The target is an SDR family NAD(P)-dependent oxidoreductase from Pseudomonadota.

Target sequence: MDRLAIISGGSRGLGAALCSHYRDAGWQVVAFSRSGRGGGDVALDLGRPEQAARVLAGTLALLAEQSWDEVVAISNAAQLGPVGPLAGKGNAEILASLDVNVAGGIVFMNSVLRAFAAHACDKTLVNISSGAAQRPFHGWSLYCAAKAGLERFVECVALEQASSDHPFRVVNISPGVIDTGMQAEIRGSDDRDFPDRERFVGLKEDGVLQAPAAVAGIIARIVSERPDNGGRYEVADYAR

Starting binder sequence: KTAIEYLAEEFASSNDEDKVEDFKEDLSEVVNQFLDYGKKESAIRLLELIQENGEYLEELAEFVEEVLEEVKEVN

Predicted structure:
């Protein structure tokens, strides 16, 4: 079977764990990351949006010339910052955050949908979401807005795909709290910017953070079970 | 539309001279990826589609033609 996994933000944390999981399962893996190292890891700089769109379209056009039995694409790239009350942040910093978290996520997912629209194989598009899509956190206004907006974007795309000749299943998956650099960034926040910081320090100290490899395995399991189009899934519901 | 046709749209014409070098760098990168994957004919098709997209600054039109001629000479 010829199976393709396409992962954004694949250089570290959950993204790297997802890449390793699918490679170990015998899939061809193509990752996009800022660093891009070759060998299926393509450089992508969302701070250069026209170049990013061209890089995505180019790489995906090459992959779409092949026949596939299954395609899984995972939009995972995101950044936490800037953290803190928005009025204290410059507009250039705000726009840079939105380029990565909103524009980048949308362009990645749309590029995949376009490139594989005619492929009559098993196709799943995953948006890696967060609890931040579901509740507010003081100091995370941009992060929460991005995650909530992307979940609604997925829901809209799922409706569109339902009438497609060769649909993707398009889903949101919340991975929970993972022992990653983003969690370390959260714990390193200034208390004025993020008063919930001590809760997250407690998660690390109590040993409740999940290993990235374990979370990646559960995400792959959710995908393999053919999730409902437009559905929202929590890794925590599968962690037993 | 095919994935190559969508790709060609990412190289749509711009009258902004400040973007000329980015266009050239990005096009070269995409074409080199195609050639590295052994997809010479797809690279030619892409370049022809870009030429069909219409009104480019003279420098960009010349660049696309030069790249197309170079790709045609690859064995």
């Amino acid at each position: 079977m010829d199976r393709l996994a396409i992962i954004s933000g694949g250089s570290r944390g959950l993204g790297a764990a997802l890449c390793s999981h699918y490679r170990d399962a015998g899939w061809q893996v193509v990752a996009f990351s800022r660093s891009g190292r070759g060998g299926g890891d393509v450089a992508l700089d969302l701070g250069r949006p026209e170049q990013a769109a061209r890089v995505l379209a180019g790489t995906l056009a090459l992959l779409a010339e092949q026949s596939w039995d299954e395609v899984v694409a995972i939009s995972n790239a995101a950044q936490l910052g800037p953290v803190g009350p928005l009025a204290g942040k410059g507009n250039a910093e705000i726009l840079a955050s939105l380029d990565v978290n909103v524009a980048g996520g949308i362009v990645f997912m749309n590029s995949v949908l376009r490139a594989f629209a005619a492929h009559a194989c098993d196709k799943t598009l995953v948006n890696i979401s967060s609890g931040a899509a579901q509740r507010p956190f003081h100091g995370w206004s941009l992060y929460c807005a991005a995650k909530a907006g992307l979940e609604r974007f997925v829901e809209c795309v799922a409706l569109e795909q339902a009438s497609s000749d060769h649909p993707f299943r398009v889903v949101n998956i919340s991975p929970g709290v993972i022992d990653t650099g983003m969690q370390a960034e959260i714990r390193g926040s200034d208390d004025r910017d993020f008063p919930d910081r001590e809760r997250f320090v407690g998660l690390k100290e109590d040993g409740v953070l999940q290993a990235p490899a374990a979370v990646a395995g559960i995400i792959a399991r959710i995908v393999s079970e053919r999730p409902d189009n437009g559905g929202r899934y929590e890794v925590a519901d599968y962690a037993r | 539309k095919t994935a190559i046709e969508y790709l060609a749209e990412e190289f749509a014409s711009s009258n902004d001279e400040d973007k000329v070098e980015d266009f050239k760098e990005d096009l070269s990168e995409v074409v080199n990826q195609f050639l590295d994957y052994g997809k010479k004919e797809s690279a030619i098709r892409l370049l022809e589609l870009i030429q069909e997209n219409g009104e480019y600054l003279e420098e960009l039109a010349e660049f696309v033609e030069e790249v197309l001629e170079e790709v045609k000479e690859v064995n």

Every structure and every effect on binding described here is a computational prediction, not a measurement.

## Trial 1: positions 3 and 34

According to the structural model, p.Ala3Val with p.Phe34Thr sharply decreases binding. In the starting binder, Ala3 on helix 1 rests against target Ala61 and Ala115, and Phe34 on helix 2 covers target Leu62. The variant cannot be placed reliably. Both new residues are β-branched, which helices tend to disfavor, and threonine offers much less hydrophobic surface than phenylalanine, so either could be responsible.

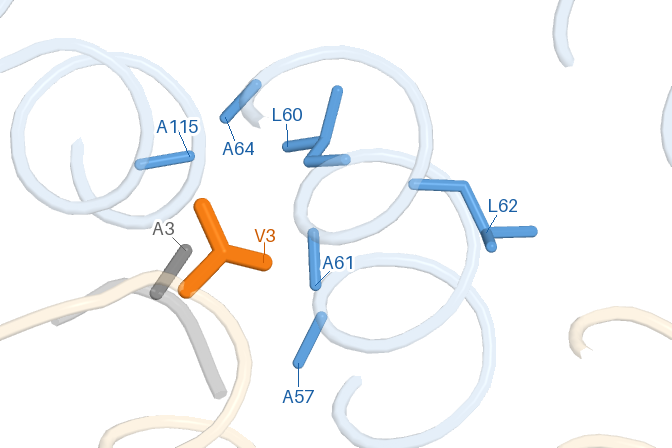
p.Ala3Val laid onto the earlier pose near target Ala61 and Ala115, with the old side chain gray, the new one orange and target residues blue. Dashes in these pictures mark polar contacts in a single prediction; the discussion ignores those that don't recur across predictions.

## Trial 2: positions 33 and 37

The model suggests that p.Gln33Asn with p.Tyr37Phe leaves affinity lower than before. Both original helix 2 residues lie against target Leu62. Phe37 keeps that contact and adds target Val42 and Thr59, but the shorter Asn33 only grazes the surface. Binder helix 1 also loses contact with target Ala53, Gly58 and Ala115, which may outweigh the gain.

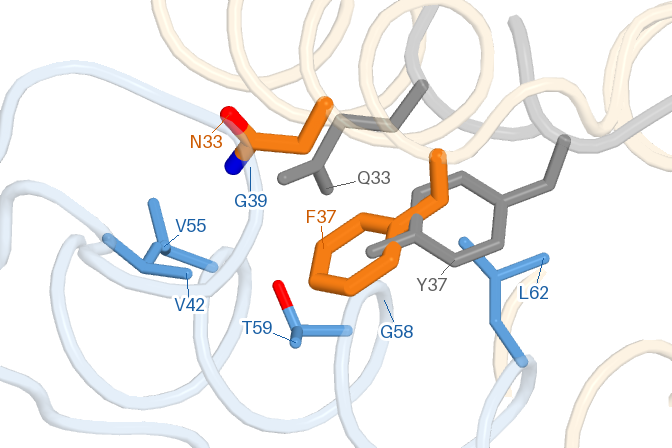
p.Tyr37Phe and p.Gln33Asn with target Val42, Thr59 and Leu62.

## Trial 3: positions 7 and 10

In the variant with p.Leu7Trp and p.Glu10Lys, the predicted interaction is greatly weakened, and no dependable binding mode emerges. On binder helix 1, Leu7 sits against target Ala57 and Gly58, where tryptophan probably has too little room. Binder Glu10 forms a salt bridge with target Arg114, which a positively charged lysine would be expected to repel.

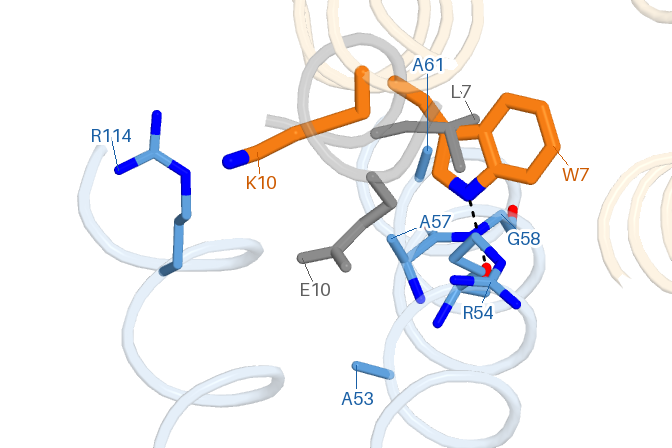
p.Leu7Trp and p.Glu10Lys with target Arg54, Ala57, Gly58 and Arg114.

## Trial 4: positions 7 and 33

Given p.Leu7Ala and p.Gln33Met, the variant is expected to surpass the best design so far, still the starting one, and both replacements carry forward. Binder Ala7 touches only target Ala57, and Met33 contacts target Thr59 instead of Leu62. Binder Glu10 now reaches Ala57 too, while Ser14 and Asp22 gain hydrogen bonds to target Arg54 and Gln51, respectively, although some other polar contacts disappear. The smaller residue at 7 may let the helices settle together more snugly.

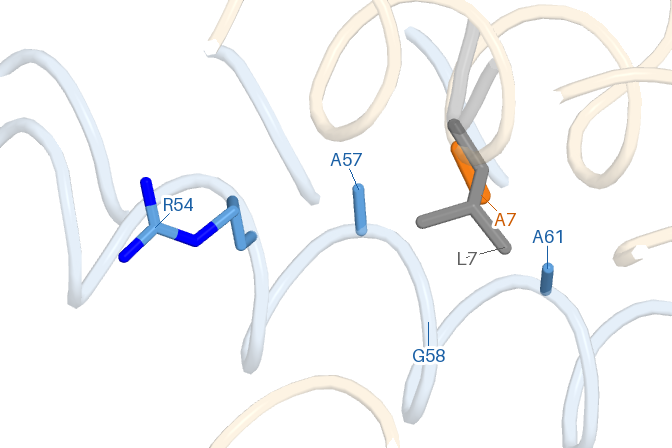
p.Leu7Ala with target Arg54, Ala57, Gly58 and Ala61.

## Trial 5: positions 11 and 34

According to the structural model, p.Phe11Asp with p.Phe34Trp strongly decreases binding, leaving the binder's position uncertain. Binder Phe11 lies against target Arg54, and Phe34 against target Ala61 and Leu62. Aspartate could in principle pair with the arginine, but it gives up the ring's broad surface. Tryptophan may also be too large for the space at 34.

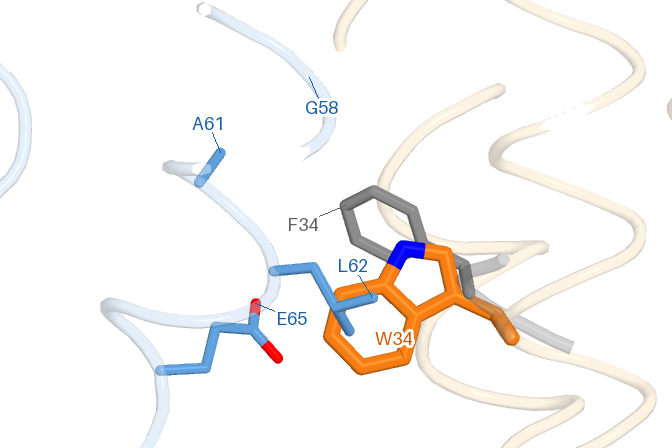
p.Phe34Trp laid onto the earlier pose near target Gly58, Ala61 and Leu62.

## Trial 6: positions 26, 29, 34 and 37

The model suggests that p.Asp26Phe, p.Glu29Leu, p.Phe34Leu and p.Tyr37Arg together leave affinity far lower, with no trustworthy complex. This combination removes binder Asp26's salt bridge to target Arg54 and both helix 2 rings covering target Leu62. Binder Glu29 has only marginal contact to lose, so the other changes are likelier causes.

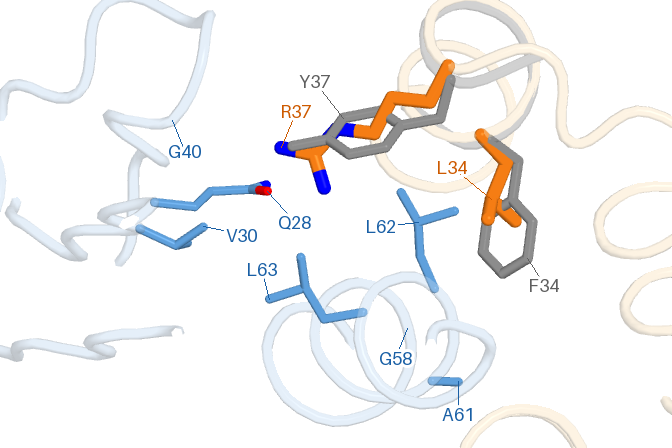
p.Tyr37Arg and p.Phe34Leu laid onto the earlier pose near target Ala61, Leu62 and Leu63.

## Trial 7: positions 11 and 14

With p.Phe11Gln and p.Ser14Ala, the computed interaction is much weakened. Binder Gln11 still touches target Arg54 and adds a hydrogen bond to its backbone, while Ala14, in the loop after helix 1, loses the serine's hydrogen bond to that arginine. As in trial 5, the loss coincides with removing the ring at 11, suggesting that a polar residue is a poor substitute.

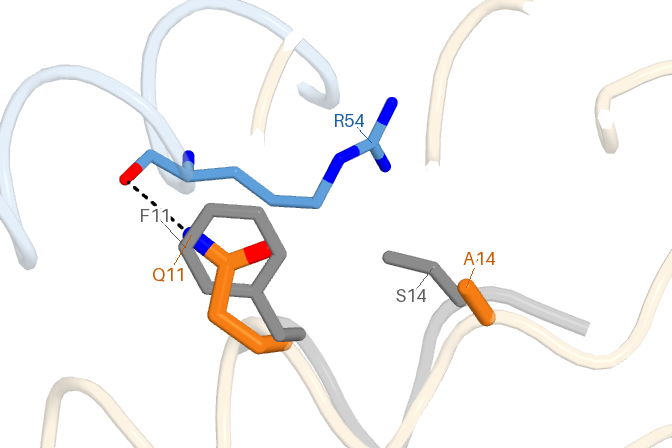
p.Phe11Gln and p.Ser14Ala with target Arg54.

## Trial 8: positions 3, 33, 34 and 65

Given p.Ala3Pro, p.Met33Gln, p.Phe34Tyr and p.Glu65Gln, the variant is expected to outperform the best design so far, and all four are kept. Binder Pro3 adds target Ala64 to the Ala61 and Ala115 contacts, and proline is usually tolerated in a helix's first turn. The restored Gln33 hydrogen-bonds to target Thr59. Tyr34 stays against target Leu62 and hydrogen-bonds to the backbone of target Gly58, probably accessible because glycine has no side chain. The binder's own residue 65, on helix 4, makes no lasting contact before or after. The credit cannot be divided among the four.

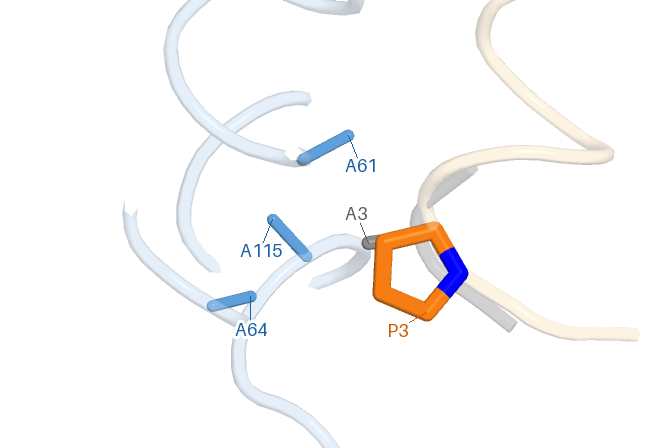
p.Ala3Pro with target Ala61, Ala64 and Ala115.

## Trial 9: positions 26 and 37

According to the structural model, p.Asp26Asn with p.Tyr37Ile decreases binding. Binder Asn26 keeps the same neighbors, but the salt bridge with target Arg54 becomes a hydrogen bond from an uncharged side chain. Binder Ile37 retains target Leu62 while losing the tyrosine's contact with target Leu63 and its hydrogen bond to Gln28. Lost charge and shorter reach are both plausible explanations.

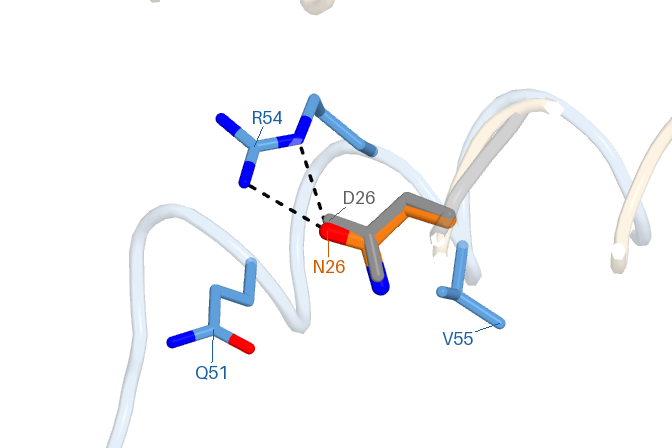
p.Asp26Asn with target Gln51, Arg54 and Val55.

## Trial 10: positions 6 and 7

The model suggests that p.Tyr6Phe with p.Ala7Val lowers affinity. Binder Phe6 lies against target Arg114 just as tyrosine does. Val7 touches target Gly58 as well as Ala57, but binder Glu10 loses Ala57, and Ser14 loses its contacts with target Glu50 and Arg54. This partly reverses trial 4 and fits the idea that extra bulk at 7 shifts helix 1 unfavorably.

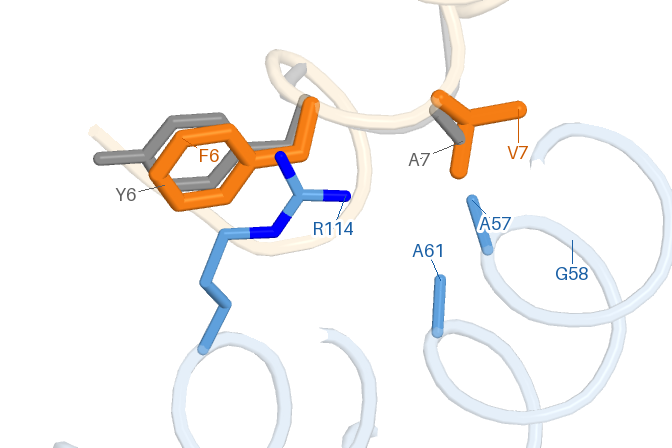
p.Ala7Val and p.Tyr6Phe with target Ala57, Gly58 and Arg114.

## Trial 11: positions 6 and 22

In the variant with p.Tyr6Leu and p.Asp22Phe, the modelled interaction is severely weakened. Binder Leu6 still touches target Arg114, though without an aromatic face. On helix 2, Phe22 rests against target Arg48 and Gln51 but cannot reproduce the aspartate's salt bridge to the former or hydrogen bond to the latter. This polar patch appears to need a matching partner more than hydrophobic cover.

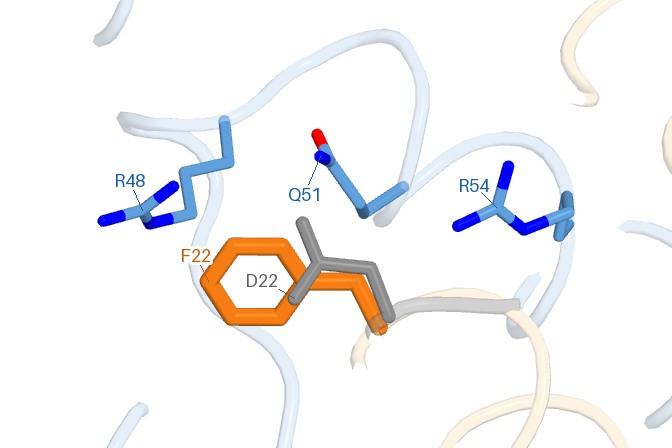
p.Asp22Phe with target Arg48, Gln51 and Arg54.

## Trial 12: positions 4, 6, 7 and 10

Given p.Ile4Leu, p.Tyr6Phe, p.Ala7Gly and p.Glu10Arg, the variant is expected to fall far short of the best design so far. Binder Leu4 gains firmer contact with target Glu65, and Phe6 spreads onto target Ala57 and Ala115. However, Gly7 only brushes the surface and may destabilize helix 1, so smaller is not always better there. Binder Arg10 puts positive charge beside target Arg114, and a new salt bridge to Arg114 from binder Glu9 does not rescue the variant.

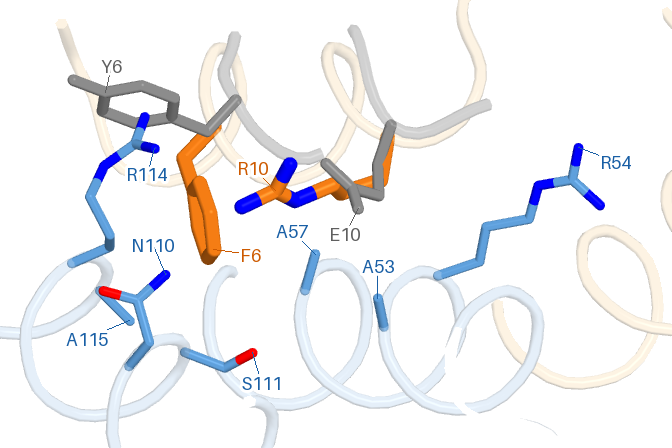
p.Glu10Arg and p.Tyr6Phe with target Arg54, Ala57, Arg114 and Ala115.

## Trial 13: positions 23 and 29

According to the structural model, p.Phe23Val with p.Glu29Phe increases binding, and this variant becomes the best design so far. Both helix 2 positions previously make only glancing contact. Val23 now sits against target Arg54, and Phe29 covers Val42 on a target strand and Val55 on a target helix. Burying those valines under a ring is a plausible source of the gain, though it is not tested alone. The improvement comes despite binder Ser14 and Tyr37 losing hydrogen bonds to target Arg54 and Gln28, respectively.

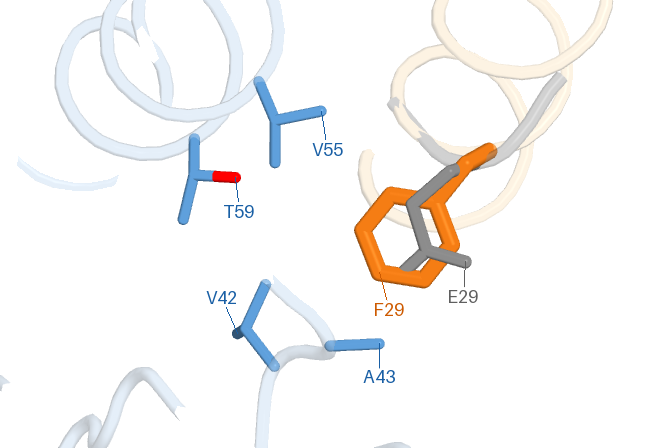
p.Glu29Phe with target Val42, Ala43, Val55 and Thr59.

## Trial 14: positions 39 and 75

The model suggests that p.Lys39Arg with p.Asn75Gln leaves affinity about where it was, and neither is kept. In the binder loop after helix 2, Arg39 does the same job as lysine, touching target Leu62 and pairing with target Glu65. The binder's terminal residue 75 has no persistent contact in either form.

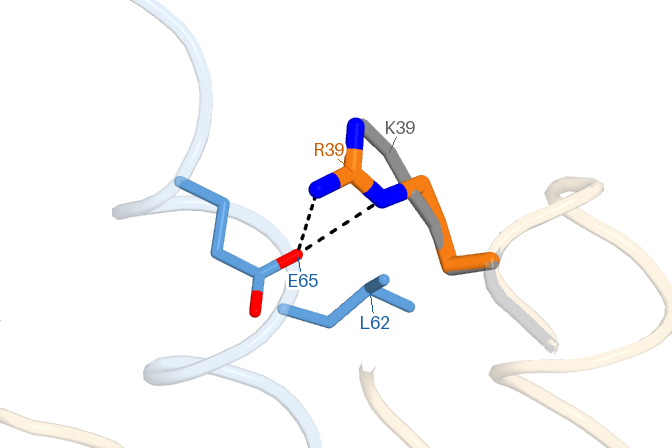
p.Lys39Arg with target Leu62 and Glu65.

## Trial 15: positions 10 and 42

With p.Glu10Arg and p.Ser42Ala, the predicted interaction is weakened. Binder Arg10 still touches target Arg54 and Ala57 but loses Ala53 and the salt bridge to Arg114. On binder helix 3, Ala42 lacks the hydroxyl that bonds to target Glu65, and binder Lys39 loses its salt bridge to that glutamate too. Polar anchors thus disappear at two separate sites, and either loss could matter.

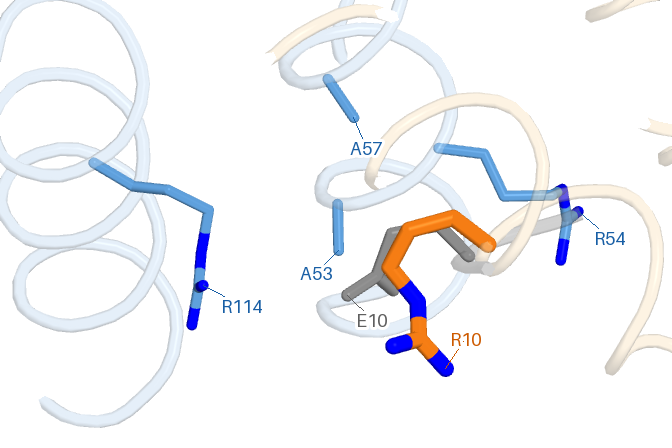
p.Glu10Arg with target Ala53, Arg54, Ala57 and Arg114.

## The final design

The best design overall comes from trial 13. It is predicted to bind far better than the start, with a confidently modelled interface, and carries p.Ala3Pro, p.Leu7Ala, p.Phe23Val, p.Glu29Phe, p.Phe34Tyr and p.Glu65Gln.

Final binder sequence: KTPIEYAAEEFASSNDEDKVEDVKEDLSFVVNQYLDYGKKESAIRLLELIQENGEYLEELAEFVQEVLEEVKEVN

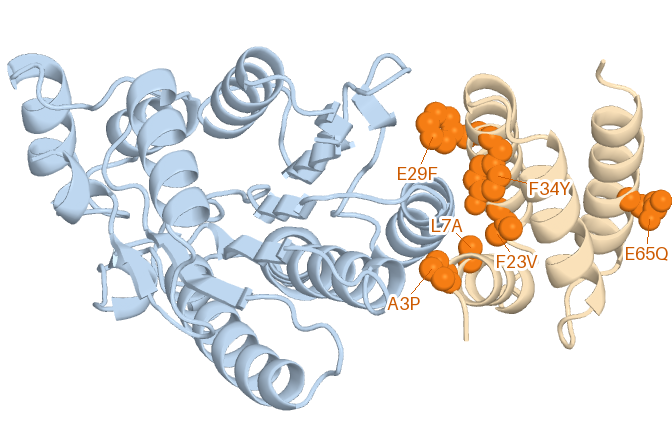
The whole final complex, with the target pale blue, the binder pale orange and side chains that differ from the start as orange spheres.

## What this target wants

Every trial combines replacements, so preferences at single positions are inferences. The predictions favor acidic binder residues at 10, 22 and 26, facing target Arg114, Arg48 and Arg54, respectively. Aromatic rings at binder positions 6 and 11 lie against Arg114 and Arg54, with Val23 also touching the latter. The target's acids are met by binder Lys19 at Glu50, and by Ser42 and either lysine or arginine at 39 at Glu65.

Where the target helices present alanines, the predictions favor compact binder residues: proline at 3 and alanine at 7. Along binder helix 2, they favor phenylalanine at 29 over target Val42 and Val55, glutamine at 33 bonding to target Thr59, and tyrosines at 34 and 37 around target Leu62, with Tyr34 also bonding to the Gly58 backbone.

The changes to avoid, going by the predictions, are positive charge at binder position 10, loss of the acid at 22 or 26, glycine or anything bulkier than alanine at 7, a polar residue at 11, threonine, leucine or tryptophan at 34, and giving up the tyrosine at 37.